# Fitting a minibinder to a MarR family regulator

How can a small protein cover a hydrophobic surface while satisfying the charged side chains and exposed backbone around it? That is the problem posed by this site on a DNA-binding MarR family transcriptional regulator from Micrococcales. All structures and binding outcomes here are computed predictions, not laboratory measurements.

Target sequence: MLPNVDLETPTLKPCSIMDNPFTSDLTWLMHRAVQVLTNDFDAVCAEVGLKDMRDTLVLAVCGDGIDRTQIEIAETLGLDKTTLMSILDRLEKQEFLVRNTDPRNRRVRIPCTTPAGQSVLDEALSRRDERVSNTLSDFNEDEIGALRTQLWRIATAR

Starting binder, a 72-residue helical design: DAHEMYRRAMRLLQEQGASFLDVFAVIMGYRAYLRAERAVERGEPGAEENRRKMRAFLAALRELLEYLEENQ

A model of the two together, with the target as the first chain:
């Protein structure tokens, strides 16, 4: 996990930031922006009793209407088996998911998000949306629209 | 139809070793789609706004699928 970068916002008019090649580099700026938004989400997760953003993804994947084995969940989320098992064990102890038996192979478990798991996931996502809106509150609608468009163009280049 | 598109996008992301953030974005978008779909089915206020959200998601998902299929 990257160190927590200073959450204090610089002044909104720092020409000195744009004069420094290090802090005006778009790759660095995008990475820093992701860190800020990701840190907000982890804080939201903690508020609702989840460990971090990965808990929300496991709950979402296990509740999206697609039955997956634990191996398939690990592959879908890019998590190693040990990390996924730790998350599943914690979420099951919290009663946010259960592991059902695959009727085709009784040695295989299908983790499924419970109604309580869906509820805590929805609360986390609602609070996350509010935090993102607050972080971006200095931008108007046109600025947000332009930012989304420019980022989408970059993300779909090549 | 939305569920089938979502399933295909998730499969392609997995096959291509997509990042944690790519998976996050598709999952969150699909959940927002399902929330809008349920609101319309229940007759909740704002049906036109919710149908617009559903159309926007499907369009974005189609564009993502085209991108993923081109990069196989």
């Amino acid at each position: 996990m990257l160190p927590n970068v200073d959450l204090e916002t610089p002044t909104l008019k720092p020409c000195s930031i744009m004069d420094n090649p290090f802090t005006s580099d778009l790759t660095w700026l995008m990475h820093r922006a992701v860190q800020v938004l990701t840190n907000d989400f982890d804080a939201v997760c903690a508020e609702v009793g989840l460990k971090d953003m990965r808990d929300t993804l496991v709950l979402a994947v296990c509740g999206d209407g697609i039955d997956r084995t634990q191996i398939e969940i690990a592959e879908t989320l890019g998590l190693d088996k040990t990390t996924l098992m730790s998350i599943l064990d914690r979420l099951e102890k919290q009663e946010f998911l259960v592991r059902n038996t695959d009727p085709r192979n009784r040695r295989v478990r299908i983790p499924c998000t419970t109604p309580a798991g869906q509820s805590v996931l929805d609360e986390a996502l609602s609070r996350r949306d509010e935090r993102v809106s607050n972080t971006l509150s200095d931008f108007n609608e046109d600025e947000i629209g332009a930012l989304r468009t420019q980022l989408w163009r970059i993300a779909t280049a090549r | 139809d939305a569920h089938e598109m979502y399933r295909r996008a998730m499969r392609l992301l997995q096959e291509q070793g997509a990042s944690f953030l790519d998976v996050f974005a598709v999952i969150m978008g699909y959940r927002a789609y399902l929330r809008a779909e349920r609101a319309v089915e229940r007759g909740e206020p704002g049906a036109e706004e919710n149908r617009r959200k559903m159309r926007a998601f499907l369009a974005a998902l189609r564009e993502l699928l085209e991108y993923l299929e081109e990069n196989q």

Each variant is built on the best design so far and compared with it. Target residues are identified as such; all others belong to the binder.

## Helix 2 and the hydrophobic surface

How does the variant with Phe20 to Tyr and Met28 to Phe fare against the starting design? It is predicted to fare far better, and both substitutions are kept. Phe20 lies against target Met53, Arg54 and Leu57, whereas Tyr20 hydrogen-bonds to the backbone of target Glu75 and meets target Thr76, Leu77 and Gly78. Phe28 retains methionine's contact with target Leu125 and adds target Thr56 and Leu57. Its ring plausibly fills this surface better, though either substitution could drive the gain.

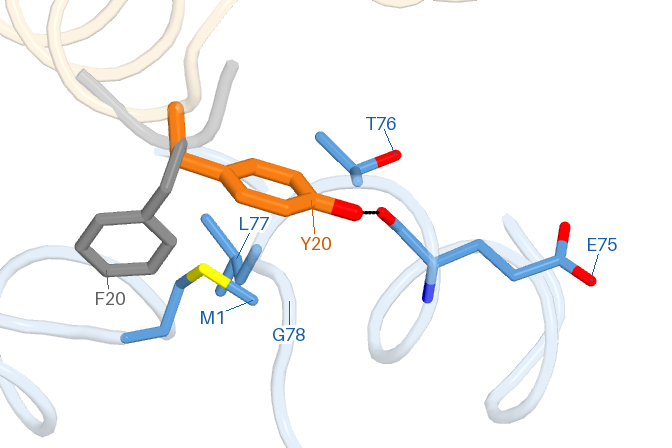
Phe20 to Tyr near target Glu75 to Gly78, with the old binder laid onto the new pose, the old side chain gray, the new one orange and target residues blue. In every panel, a dashed line is a polar contact in that particular model; some don't hold up in repeat predictions, and the text doesn't count them.

Does the binder bind better with Ile27 to Thr and Tyr67 to Gly? No, predicted binding is worse. Ile27 rests on target Val61, while the smaller, polar threonine only grazes target Ala60, and the binder shifts. Position 67 brushes target Arg158 either way, but glycine may destabilize helix 3.

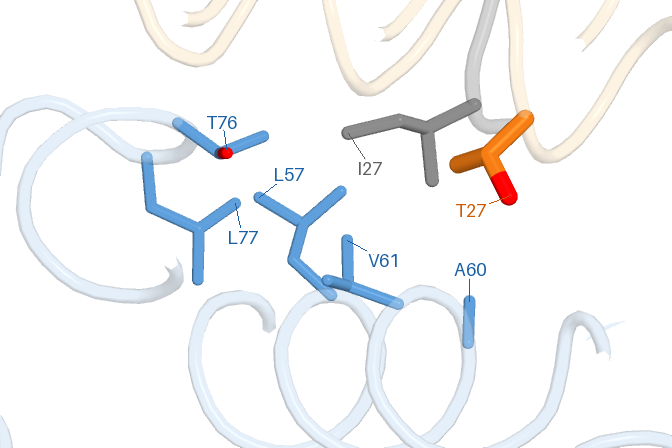
Ile27 to Thr near target Leu57, Ala60 and Val61.

## Helices 1 and 2 along the target's loops

Are His3 to Arg and Ala47 to Glu a gain or a loss? They are a predicted gain, and both carry forward. His3 simply touches target Gly65; in a shifted pose, the longer arginine hydrogen-bonds to that residue's backbone. Position 47 has no lasting target contact, so Arg3 is the likelier contributor, though it is not tested alone.

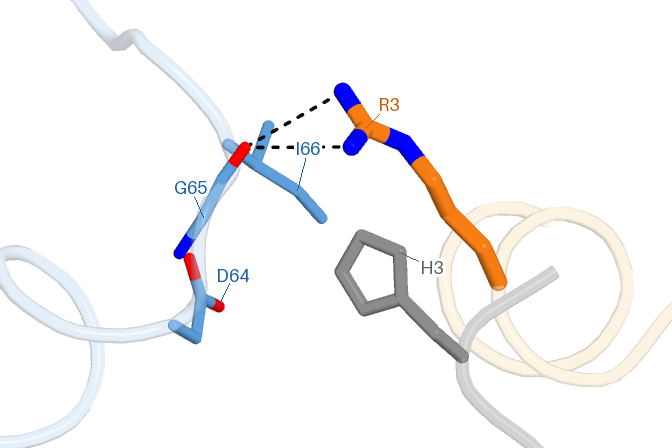
His3 to Arg beside target Asp64, Gly65 and Ile66.

How does the variant with Phe28 to Lys and Tyr30 to Gln fare? It fares worse in the prediction. Phe28 covers target Phe41, Thr56, Leu57, Ala60 and Leu125, and lysine keeps only the last. It forms a salt bridge with target Asp129 but sits near the like charge of target Arg128, probably a poor trade for hydrophobic packing. Gln30 also loses tyrosine's contact with target Asp64, and the pose moves.

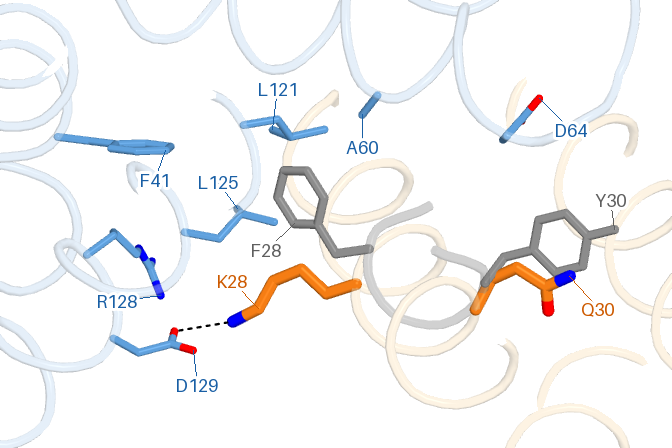
Phe28 to Lys and Tyr30 to Gln, with target Phe41, Asp64, Leu125, Arg128 and Asp129.

Is binding better with Tyr6 to Ile and Leu34 to Thr? No, it is computed to be worse. Tyr6 hydrogen-bonds to target Asp64 and leans on target Ile66; isoleucine does neither and only skims target Thr76. Thr34 keeps leucine's contact with target Asp64 and adds target Ile66. The binder shifts and Arg3 loses its bond, suggesting that Tyr6 helps position helix 1.

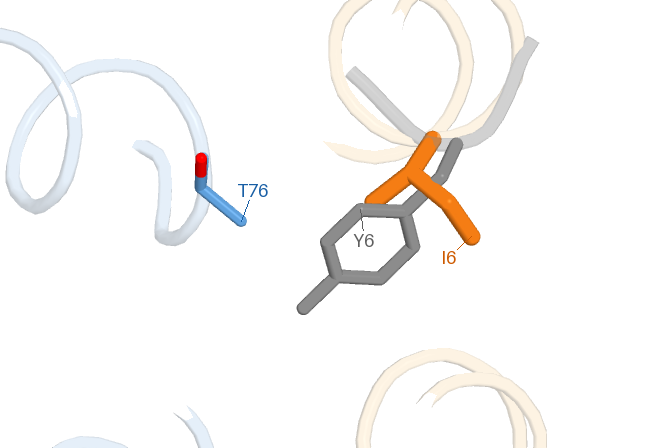
Tyr6 to Ile near target Thr76, with the old binder laid onto the new pose.

Do Arg3 to Val and Leu21 to Val bring a gain or a loss? They bring a predicted loss. Position 3 gives up its bond to the backbone of target Gly65, and position 21 its contact with target Met53. Valine seems too short for either role, and its side chain cannot hydrogen-bond.

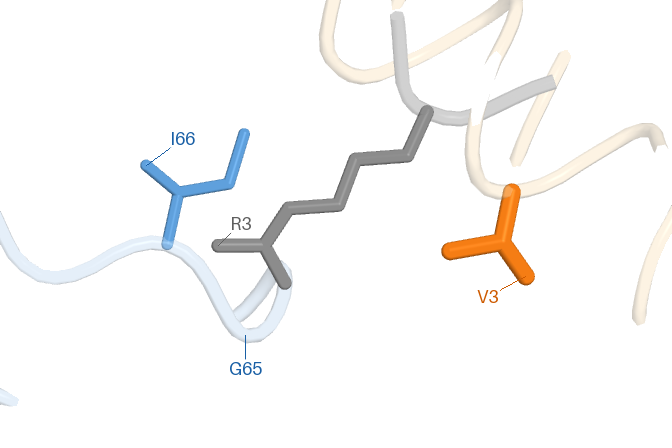
Arg3 to Val beside target Gly65 and Ile66.

## The binder's connecting loop and the interface rim

How does the variant with Ala18 to Leu and Ser19 to Leu compare? It is predicted to fare worse. Before and after, these loop positions make only glancing contact around target Leu77 and Gly78, while Ile27 trades target Leu57 for target Ala60. The contacts do not clearly explain the loss.

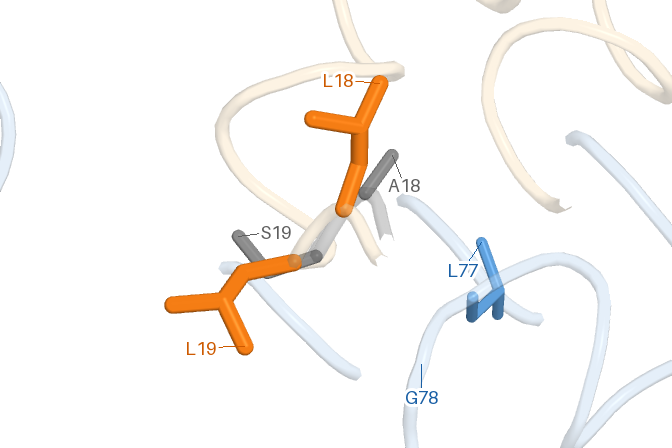
Ala18 to Leu and Ser19 to Leu near target Leu77 and Gly78.

Does the binder bind better with Ser19 to Asn and Arg31 to Ile? No, modelled binding is about the same, and neither is kept. Arg31 hydrogen-bonds to target Gln118, touches target Leu121 and forms a salt bridge with target Asp122. Isoleucine instead settles against target Ala60 and Asp64, which may compensate. Position 19 remains peripheral.

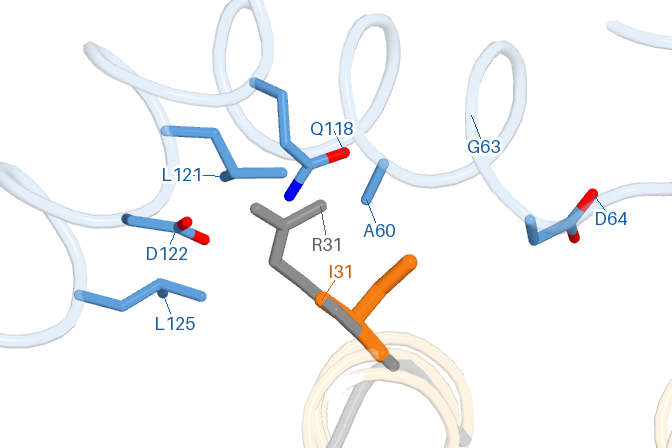
Arg31 to Ile among target Ala60, Asp64, Gln118, Leu121 and Asp122.

Are Met10 to Leu and Glu70 to Arg a gain or a loss? They are a computed gain, and both are kept. Met10 hardly reaches target Thr76, whereas leucine sits against it, perhaps because its branched shape fits better. Position 70 has no steady target contact, although its charge reversal could matter at a distance.

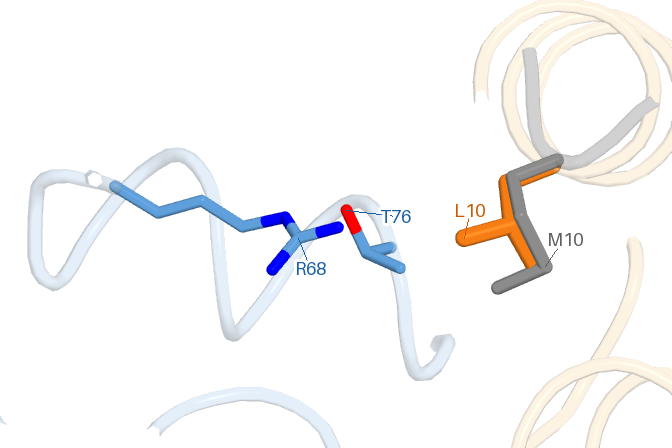
Met10 to Leu near target Arg68 and Thr76.

How does the variant with Arg31 to Asn and Glu63 to Lys fare? Its predicted binding is worse. Asparagine loses arginine's bonds to target Gln118 and Asp122 and, unlike isoleucine, gains no packing in return, which may explain the difference. Lys63 still touches target Trp152 but lacks glutamate's hydrogen bond to it.

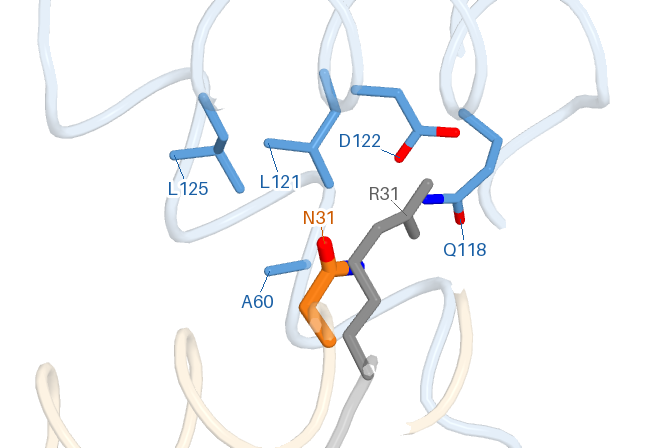
Arg31 to Asn near target Gln118, Leu121, Asp122 and Leu125.

Is binding better with Arg7 to Lys and Tyr30 to Phe? No, it is predicted to be about the same, so neither carries forward. Lysine lies against target Ile66 as arginine does. Phe30 has a fainter contact with target Asp64 than tyrosine, suggesting that this hydroxyl is dispensable. Arg3 switches its bond from the backbone of target Gly65 to that of target Asp64.

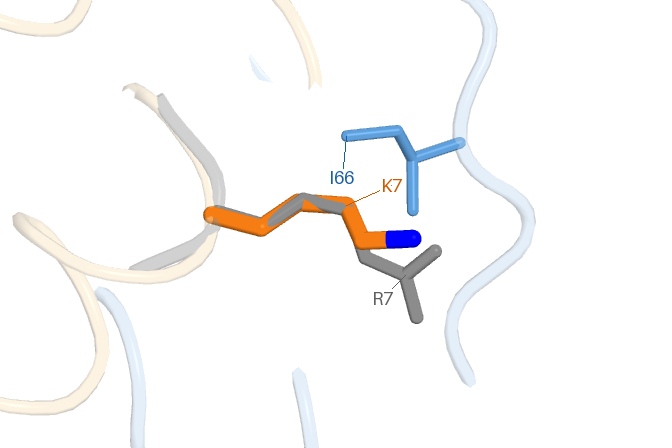
Arg7 to Lys beside target Ile66.

Do Tyr6 to Phe and Gln14 to Trp amount to a gain or a loss? The prediction is a loss. Phe6 leaves target Asp64 and Ile66 for target Thr76. Trp14 exchanges glutamine's contact with target Glu75 for target Leu77 and Gly78, plus a bond to the backbone of target Thr76. Both replacements for Tyr6 lack its hydroxyl, which suggests that it matters, though neither is tested alone.

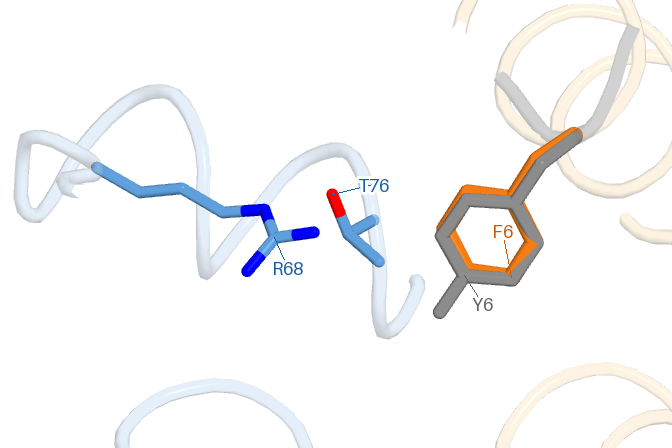
Tyr6 to Phe near target Arg68 and Thr76, with the old binder laid onto the new pose.

## The central face and the binder's outer positions

How does the variant with Ile27 to Val and Phe28 to Trp fare? It is computed to fare worse. Valine preserves isoleucine's contacts with target Leu57, Ala60 and Val61. Tryptophan reaches target Met53 and Arg128 but loses target Thr56 and Ala60, so the larger ring may fit less snugly.

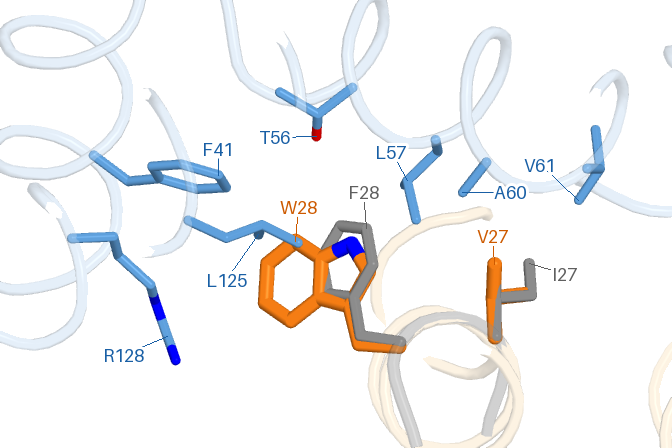
Ile27 to Val and Phe28 to Trp, with target Phe41, Leu57, Val61, Leu125 and Arg128.

Does the binder bind better with Val23 to Thr and Glu63 to Met? No, predicted binding is about the same, and neither is kept. Threonine loosens valine's contact with target Leu77. Methionine stays against target Trp152 without glutamate's hydrogen bond, so that bond appears unnecessary.

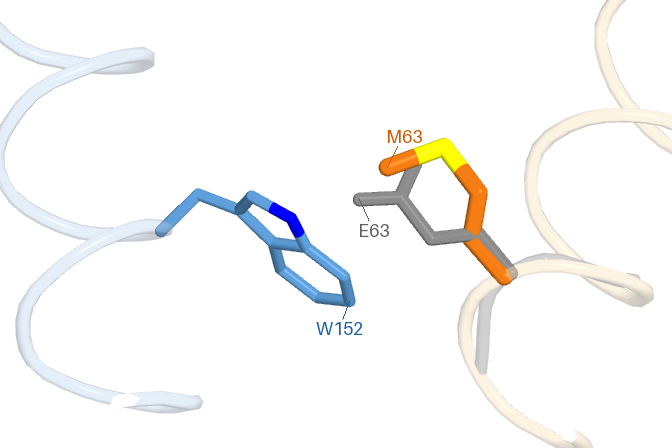
Glu63 to Met beside target Trp152.

Are Arg7 to Leu and Tyr20 to Phe a gain or a loss? They are a predicted loss. Position 7 still meets target Ile66. By now Tyr20 lies against target Met53, Arg54, Leu57 and Leu79; phenylalanine loses only the last and keeps the backbone-to-backbone bond with target Leu77. Arg3, Tyr30 and Leu34 also lose contacts at target Asp64 and Gly65, so the cause may lie in either region.

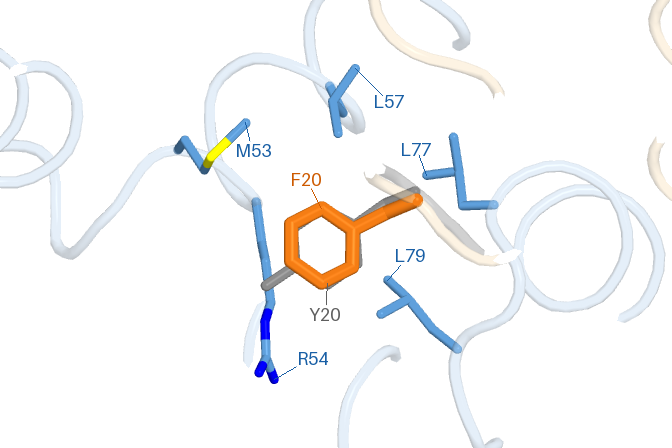
Tyr20 to Phe among target Met53, Arg54, Leu57, Leu77 and Leu79.

How does the variant with Asp1 to Ser and Glu66 to Asp fare? It fares about equally in the prediction and is not adopted. Neither position makes lasting contact with the target, before or after.

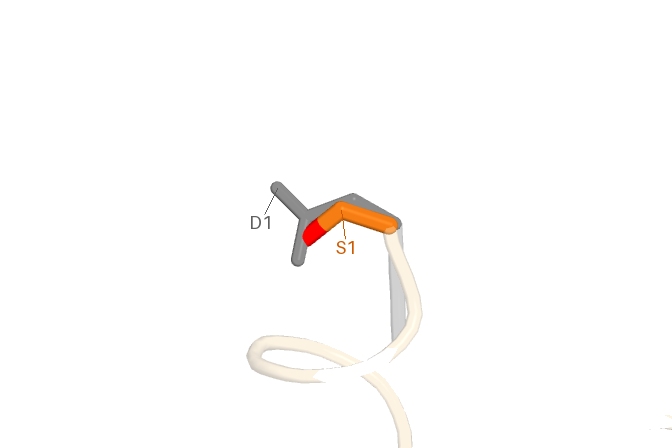
Asp1 to Ser, with no target residue close enough to draw.

## The whole interface

The best design overall carries His3 to Arg, Met10 to Leu, Phe20 to Tyr, Met28 to Phe, Ala47 to Glu and Glu70 to Arg. It is predicted to bind far better than the start, and its interface is modelled with confidence.

Final sequence: DAREMYRRALRLLQEQGASYLDVFAVIFGYRAYLRAERAVERGEPGEEENRRKMRAFLAALRELLEYLERNQ

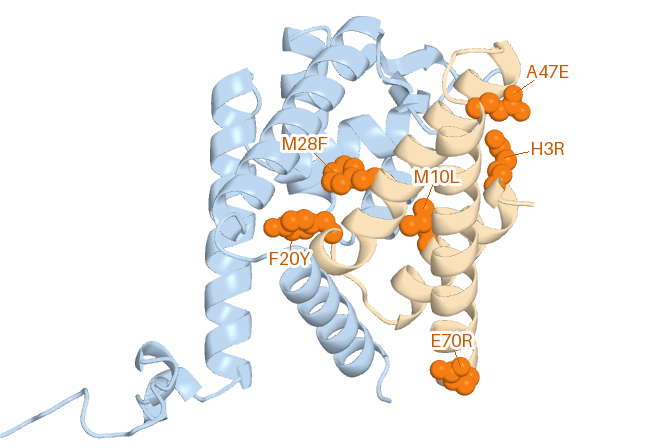
The final complex, with the target pale blue, the binder pale orange and side chains that differ from the start as orange spheres.

Because substitutions come in pairs, the preferences of single positions are inferences. The predictions favor a hydrophobic face on helix 2: tyrosine at 20, Phe24, isoleucine at 27 and phenylalanine at 28, together covering target Met53, Leu57, Val61 and Leu125. On helix 1, they favor a long hydrogen-bond donor at 3, a tyrosine at 6 to meet target Asp64, and leucine at 10 against target Thr76. Position 31 accepts either arginine's polar bonds or isoleucine's packing.

The predictions argue against lysine or tryptophan at 28, smaller side chains at 3, 21 and 27, asparagine at 31, paired leucines at 18 and 19, and removing the hydroxyl at 6 or 20.